The surface that the binder came to cover on its target, a CinA family protein from Muribaculaceae, was made up of two helices, a neighbouring strand and a loop near the N-terminus. It mixed hydrophobic side chains with acidic and basic ones.

Target sequence: MLATEDLTPAQILLQECRKRGLTLATAESCTGGNIAHEITLVPGSSDVFVGSVVSYSNGIKTGVLGVSAKTLNDNGAVSLPVVREMSAGALRVTGAKVAIATSGIAGPGGGSEAKPVGTVCISTSVITTKGTLSRAETFHFAGTRQRIIESATTRALIKAIKHLRSV

Starting sequence of the 70-residue minibinder: SLRRAFRRVLRAFRRIIRNVKSKTQYVELMLEYDSAREAFRRAARAAGLSEDAFEEVLPYMDDEIEEVAQ

Backbone model:
Amino acid sequence: MLATEDLTPAQILLQECRKRGLTLATAESCTGGNIAHEITLVPGSSDVFVGSVVSYSNGIKTGVLGVSAKTLNDNGAVSLPVVREMSAGALRVTGAKVAIATSGIAGPGGGSEAKPVGTVCISTSVITTKGTLSRAETFHFAGTRQRIIESATTRALIKAIKHLRSV
Amino acid sequence: SLRRAFRRVLRAFRRIIRNVKSKTQYVELMLEYDSAREAFRRAARAAGLSEDAFEEVLPYMDDEIEEVAQ
């Protein structure tokens, strides 16, 4: 038997999806498509990964993903309610069974006292036989704009792996 | 208990910053850390603590972990 491989988070996520017969999509704001990029670097990912919406503006969040204007107005784009609606919207738009969504402040500007630079909300939604299970969490990453995007990407992939292993 | 849940978070945190040897091991340690964080959040809520109270501790640990991921 081959030695244990040193698998990336994207490779592990794709294995988890294949094992369960589930397809995968993303809805990305601050990460700008970086999650989708990491997934597509894996050869054969198209058997699982169906697509991505890069919902960088609020207009794309509402118009494509179906995030409600009230949710955006009440909570701001970087919030658990908005990111939950983003992942749910990705499931609907793409037909995928698993969705990952990110919304955050990569900086160097755009932060506030309540939501400083590095604040990133991440949601995962999984369709099961008993319904759609959704999880969301706020993270606080440090570093440059690029570092924050990379950290959010890795953490989003890990969160999806955990969610799939728990269903 | 809240103390036990926090010790679990600390143990998982320390394993990441001290002992990680591969990308696969990093993923597995991060999964345990995330599970421990979730258990800690549940225990804090059961003890009557607000969301704000435990958000003071976790971001510091997350920041240290991201430094190691480099």
């Amino acid at each position: 038997m081959l030695a244990t491989e040193d698998l990336t988070p994207a490779q592990i996520l794709l294995q988890e999806c294949r094992k369960r017969g589930l397809t995968l999509a993303t809805a990305e704001s601050c990460t700008g498509g970086n999650i989708a990029h990491e997934i597509t670097l894996v050869p054969g990912s198209s058997d699982v990964f169906v697509g991505s919406v890069v919902s960088y503006s609020n207009g794309i969040k509402t118009g494509v993903l179906g995030v409600s204007a009230k949710t955006l107005n009440d909570n701001g784009a970087v919030s658990l309610p908005v990111v939950r609606e983003m992942s749910a919207g990705a499931l609907r738009v793409t037909g995928a069974k698993v969705a990952i969504a990110t919304s955050g402040i990569a900086g160097p500007g755009g932060g506030s006292e309540a939501k400083p630079v590095g604040t990133v909300c991440i949601s995962t939604s999984v369709i099961t036989t008993k319904g759609t299970l959704s999880r969301a969490e706020t993270f606080h990453f440090a570093g440059t704009r690029q570092r924050i995007i990379e950290s959010a990407t890795t953490r989003a992939l890990i969160k999806a792996i955990k969610h799939l292993r728990s269903v | 208990s809240l103390r036990r849940a926090f010790r679990r978070v600390l143990r998982a945190f320390r394993r990441i910053i001290r002992n990680v040897k591969s990308k696969t091991q990093y993923v597995e340690l991060m999964l345990e850390y995330d599970s421990a964080r979730e258990a800690f959040r549940r225990a804090a809520r059961a003890a009557g603590l607000s969301e704000d109270a435990f958000e003071e501790v976790l971001p510091y640990m997350d920041d240290e972990i991201e430094e190691v991921a480099q």

All structures and binding effects below were model predictions, and experiments might show something different. Mutations were always made in the binder, and each round was compared with the running best.

## Round 1: P59->Y

P59->Y gave a better predicted binder and became the running best. The starting design could not be placed reliably on the target, whereas this variant could, with Y59 in binder helix 3 resting against target H140. Removing proline may have steadied the helix, and an aromatic ring is a plausible partner for histidine.

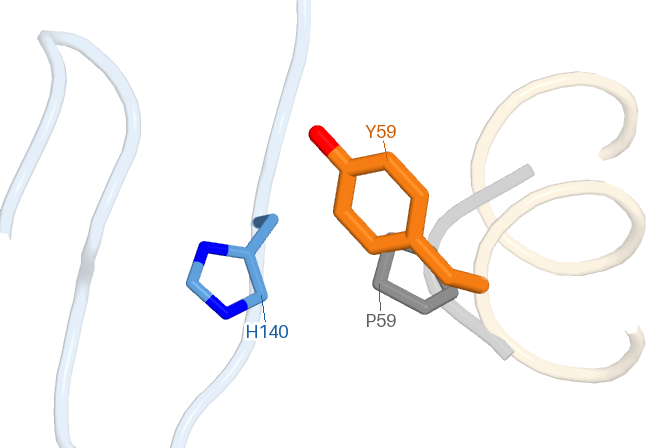
P59->Y beside target H140, with the old side chain in gray, the new one in orange and the target residue in blue. These views use one predicted model apiece and draw its polar contacts as dashes; the discussion ignores those that don't recur across predictions.

## Round 2: D34->N/S35->K

With D34->N/S35->K, the design was predicted to bind far more weakly. In binder helix 2, D34 had formed salt bridges with target K159 and K162, while S35 had grazed the latter. The variant had no dependable placement. Removing a negative charge and adding a positive one beside two lysines probably worked against it, though this round could not separate the effects.

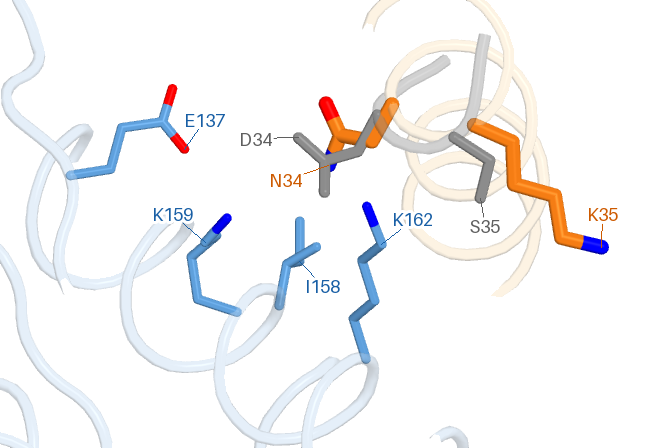
D34->N/S35->K laid onto the earlier design's pose, near target E137, I158, K159 and K162.

## Round 3: V27->I/D62->E

V27->I/D62->E produced a much poorer predicted binder. V27 in helix 2 had nestled against target P9 and I12, and D62 in helix 3 had paired with target R155. Each mutation added only one carbon, yet no clear binding arrangement remained. At least one site may have had little room for a larger side chain.

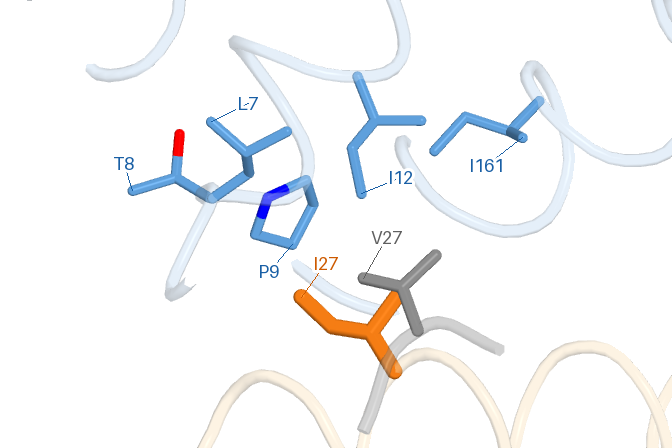
V27->I near target L7, T8, P9, I12 and I161.

## Round 4: A69->V

The A69->V variant was predicted to bind much more weakly. A69, near the end of helix 3, had made no lasting contact with the target, so the contacts did not explain why the variant could no longer be placed with confidence.

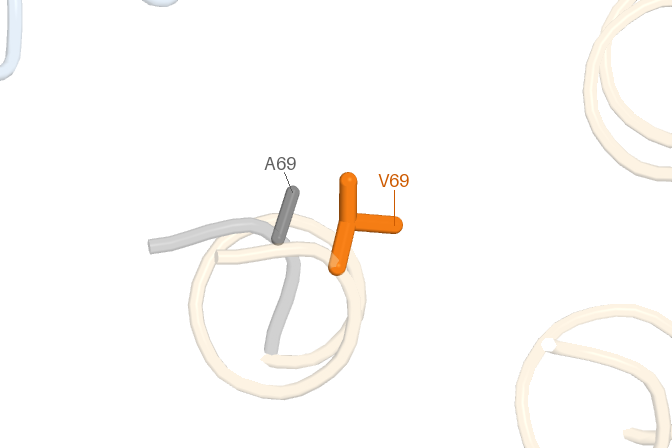
A69->V, with no target residue close enough to be drawn.

## Round 5: E66->D

After E66->D, the design was predicted to bind far more tightly, and the mutation was carried forward. Both acids, projecting from helix 3, lay against target F141 and formed a salt bridge with target R155. Aspartate packed against target S151, where glutamate had made a hydrogen bond.

The shorter side chain may have let the whole binder settle differently. Binder V27 now touched target I158, binder D34 packed against target K159, and binder S35 hydrogen-bonded to target K162, while binder Y26 lost contact with target I158.

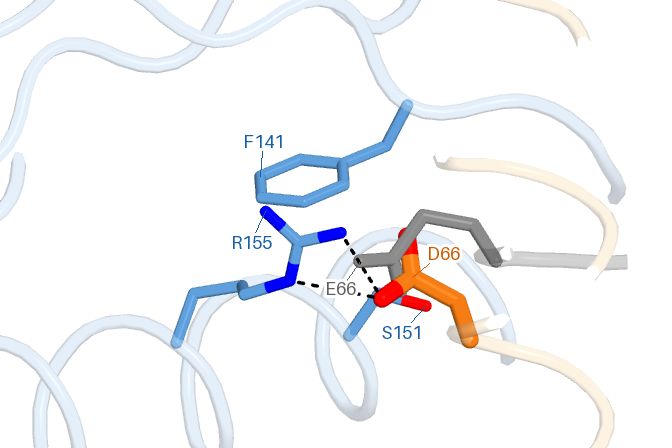
E66->D among target F141, S151 and R155.

## Round 6: D66->L

D66->L made a far poorer predicted binder, with no reliable position on the target. Leucine resembles aspartate in shape but cannot form its salt bridge with target R155. Charge therefore seemed to matter more here than hydrophobic surface offered to target F141.

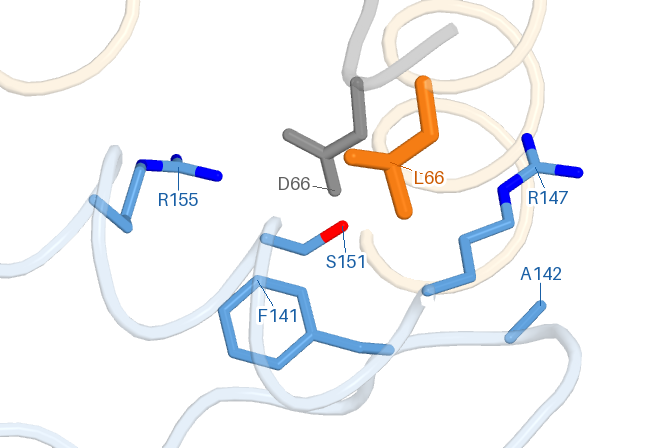
D66->L near target F141, A142, R147, S151 and R155.

## Round 7: S22->E

A design carrying S22->E was predicted to bind much more weakly. S22, in the loop before helix 2, had brushed target D6, whereas E22 found no stable partner. Binder T24 lost its hydrogen bonds to the backbone of target L7, and binder K23 left target T8, although binder Y26 gained contact with target T154. Repulsion between the new acid and the acidic target loop may have loosened this end of the interface.

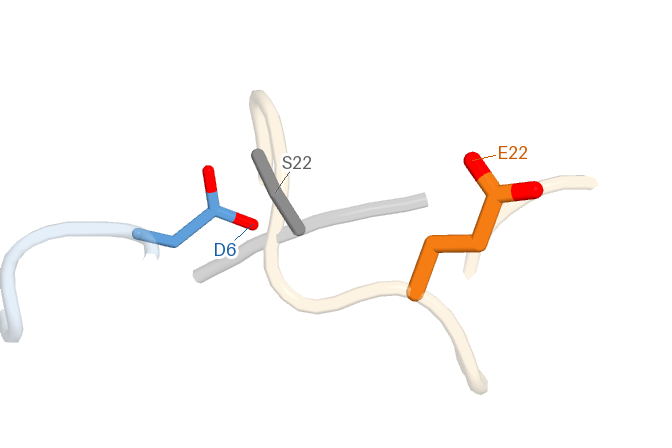
S22->E beside target D6.

## Round 8: K23->L/E28->F

K23->L/E28->F left the design a much poorer predicted binder. In helix 2, K23 had lain against target D6 and T8, making a backbone hydrogen bond to the former, and E28 had formed a salt bridge with target R165. With both charged residues made hydrophobic, no convincing complex emerged, and neither mutation could be singled out.

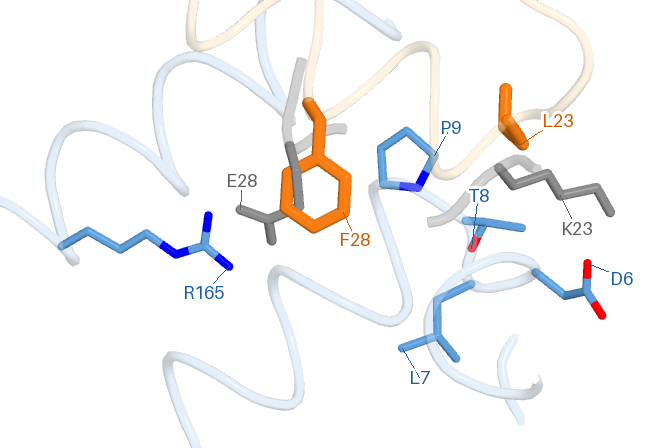
K23->L/E28->F near target D6, L7, T8, P9 and R165.

## Round 9: E28->L/Q70->A

With E28->L/Q70->A, predicted binding was about the same, and the running best stayed. L28 made only glancing contact with target R165 in place of the salt bridge, and the binder's last residue no longer rested on target R147. Neither interaction appeared essential.

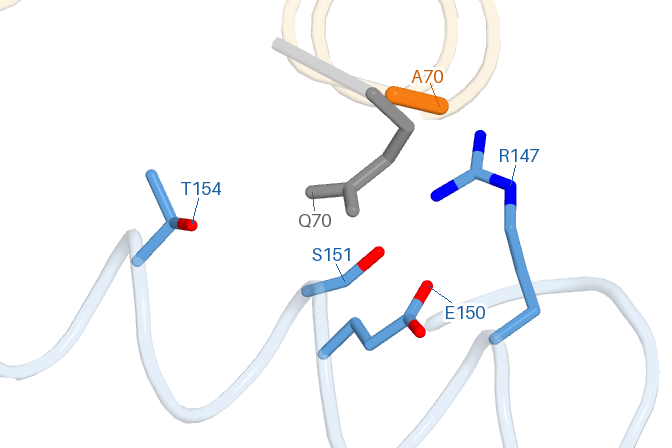
Q70->A near target R147, E150, S151 and T154.

## Round 10: D34->N

On its own, D34->N yielded a far poorer predicted binder that lacked a dependable placement. Asparagine keeps the size of aspartate but drops its charge, which pointed to the salt bridges with target K159 and K162 as important. They apparently outweighed any repulsion from nearby target E137.

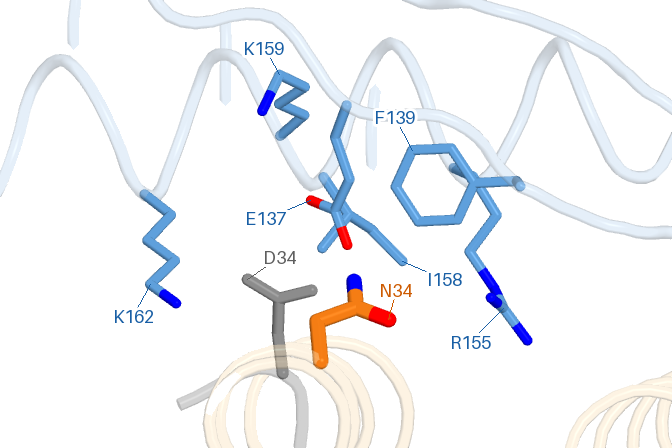
D34->N among target E137, F139, R155, I158, K159 and K162.

## Round 11: K23->F

The K23->F design was predicted to bind far more weakly. The ring packed against target L2, T8 and P9, giving up lysine's contacts with target D6. Several contacts appeared elsewhere, including binder V20 against target L2, but binder T24 lost its hydrogen bonds to the backbone of target L7. As in round 7, disturbing that pairing may have cost more than new packing returned.

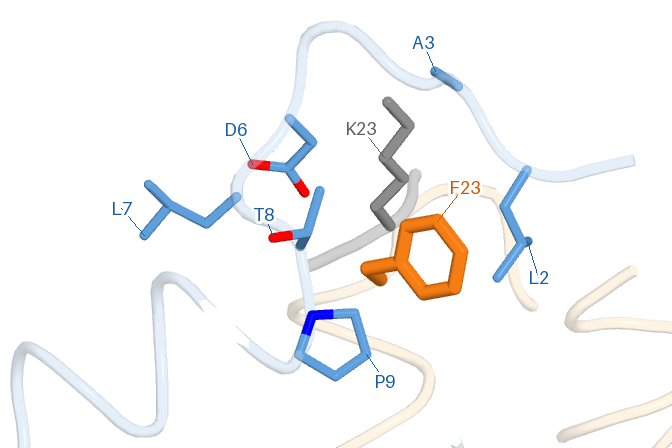
K23->F near target L2, A3, D6, L7, T8 and P9.

## Round 12: K23->H/Y59->L

K23->H/Y59->L resulted in a much poorer predicted binder. H23 kept lysine's contacts and added a hydrogen bond to target D6. L59 still touched target H140 but lost target A142, which tyrosine reached in the running best. Binder D34 and S35 also gave up some contact with the target lysines. The smaller residue at 59 was a plausible cause, but it was not tested alone.

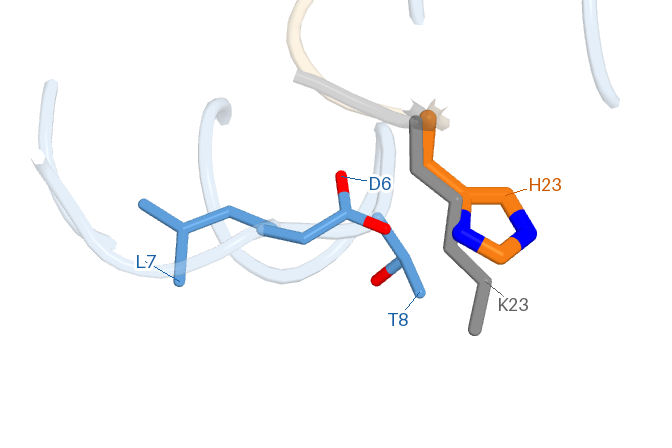
K23->H beside target D6, L7 and T8.

## Round 13: Y59->M

With Y59->M, the binder was predicted to bind much more weakly. Like leucine, methionine reached target H140 but not A142. Binder S35 also lost its hydrogen bond to target K162, and binder D66 came away from target F141. The broad, rigid tyrosine ring may have seated helix 3 in a way these aliphatic side chains could not.

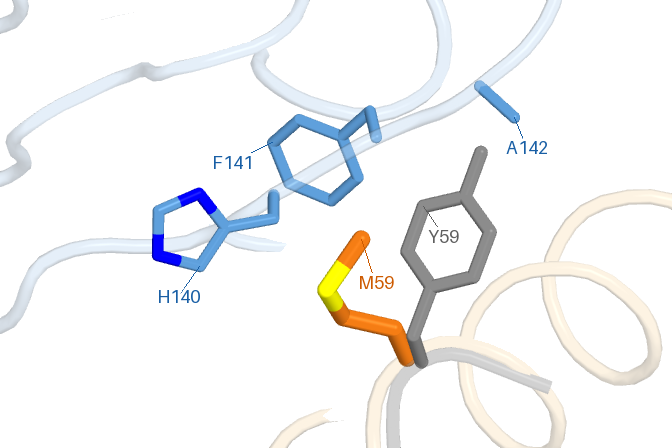
Y59->M beside target H140, F141 and A142.

## Round 14: K23->P/S35->D

K23->P/S35->D gave a far poorer predicted binder. P23 only skimmed target D6, L7 and T8, losing lysine's packing and backbone hydrogen bond. Meanwhile, D35 replaced serine's hydrogen bond to target K162 with a salt bridge. The two mutations may have pulled in opposite directions.

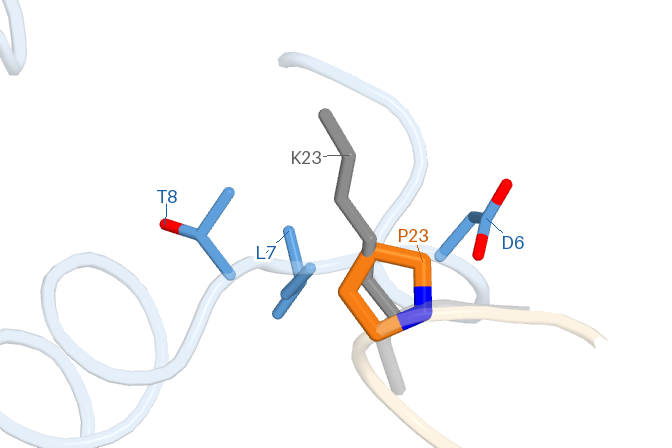
K23->P beside target D6, L7 and T8.

## Round 15: E28->D/D66->E

The E28->D/D66->E variant was predicted to bind far more weakly and had no well-defined position. It shortened the acid facing target R165 and reversed round 5 beside target R155. The reversal was probably costly, but an earlier design with E66 had been placed reliably, so D28 may have contributed too.

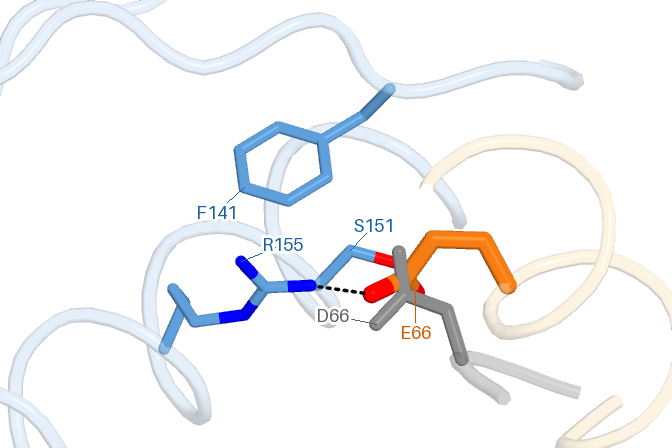
D66->E among target F141, S151 and R155.

## Round 16: S35->D/L58->M

S35->D/L58->M made a better predicted binder, and both mutations joined the running best. D35 again formed a salt bridge with target K162, this time with binder K23 intact. Position 58 in helix 3 had no persistent target contact before or after. Binder E55 gained packing and a hydrogen bond with target H140, while binder V27 lost target I158. A second acid beside the target lysines made chemical sense, but an indirect contribution from M58 could not be excluded.

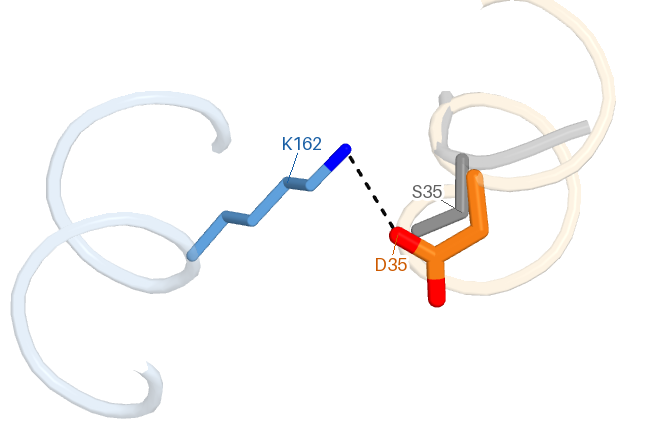
S35->D beside target K162.

## Round 17: L31->I/D63->T

L31->I/D63->T left predicted binding essentially unchanged and was not kept. In helix 2, I31 retained leucine's packing against target I161 and K162 but lost target R165. In helix 3, T63 lay against target A142 as aspartate had, suggesting that this contact needed no charge. Elsewhere, gains and losses may have offset each other: binder V27 regained target I158, for example, while binder E55 left target H140.

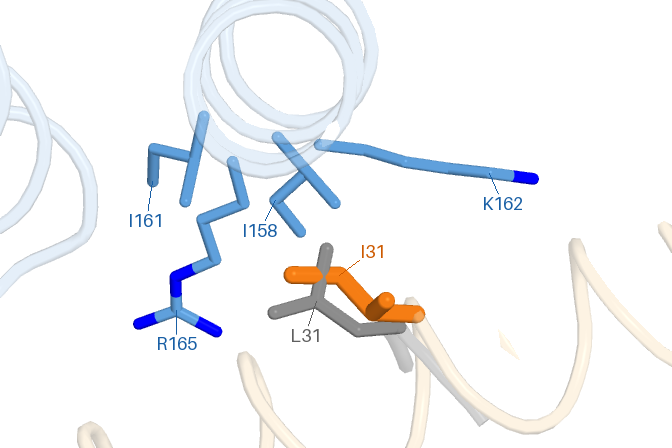
L31->I among target I158, I161, K162 and R165.

## Round 18: K23->P

With K23->P alone, the design was predicted to bind more weakly. Proline again made only faint contact with the target loop, and the backbone hydrogen bonds from binder positions 23 and 24 to target D6 were both lost. Proline's rigid ring and missing amide hydrogen probably suited this pairing poorly.

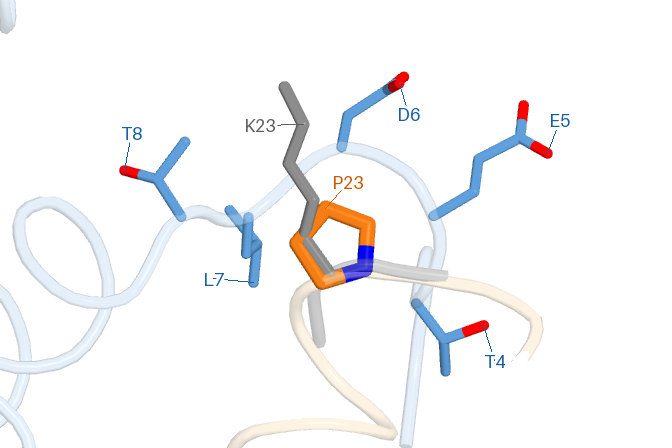
K23->P near target T4, E5, D6, L7 and T8.

## Round 19: L31->I

The L31->I variant was predicted to bind about as tightly as the running best, which it did not replace. Isoleucine again packed against target I161 and K162 without reaching target R165. Either branched hydrophobic side chain seemed adequate here.

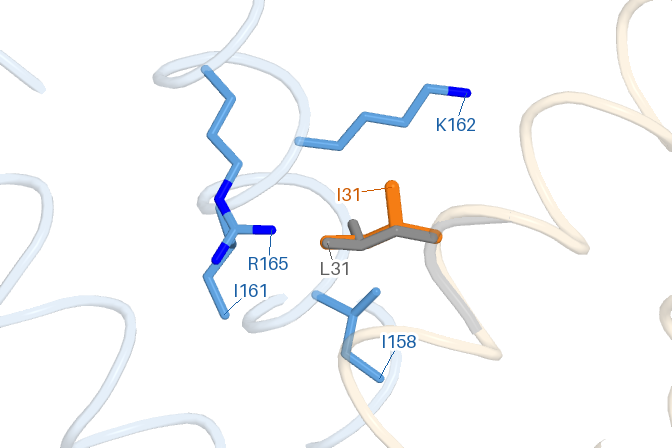
L31->I beside target I158, I161, K162 and R165.

## The final design

The overall best came from round 16 and carried S35->D/L58->M/P59->Y/E66->D. It was a far better predicted binder than the starting design, with a confidently modelled interface.

Final sequence: SLRRAFRRVLRAFRRIIRNVKSKTQYVELMLEYDDAREAFRRAARAAGLSEDAFEEVMYYMDDEIDEVAQ

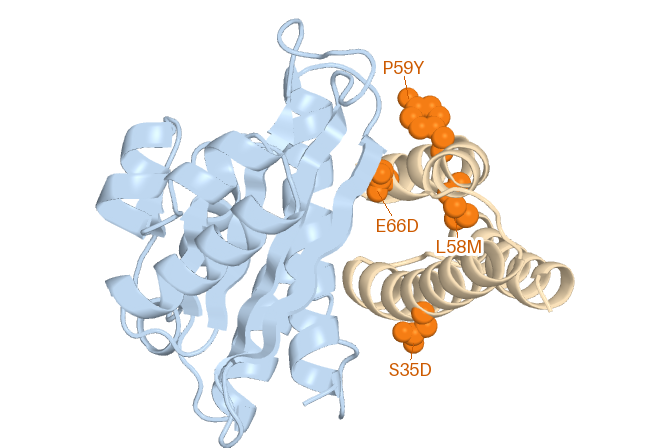
The whole final complex, with the target in pale blue, the binder in pale orange and the side chains that differ from the start as orange spheres.

## What this target wants

The predictions favored acids facing the target's basic C-terminal helix. The clearest cases were binder D34, against target K159 and K162, and binder D66, against target R155, where aspartate outperformed both glutamate and leucine. Binder D35 fitted this pattern, although its gain was seen only together with M58.

At binder position 59, they favored tyrosine against target H140 over proline or methionine. At the start of helix 2, they favored keeping binder K23 and T24 hydrogen-bonded to target D6 and L7. Binder V27, M30 and L31 supplied hydrophobic packing against the target helices, with isoleucine tolerated at 31, while contacts with target R165 appeared dispensable.

The binder changes to avoid, by these predictions, were neutralizing D34 or D66, placing glutamate at 22, and putting phenylalanine or proline at 23. Small enlargements also warranted caution, since V27->I/D62->E and A69->V both gave much poorer predicted binders.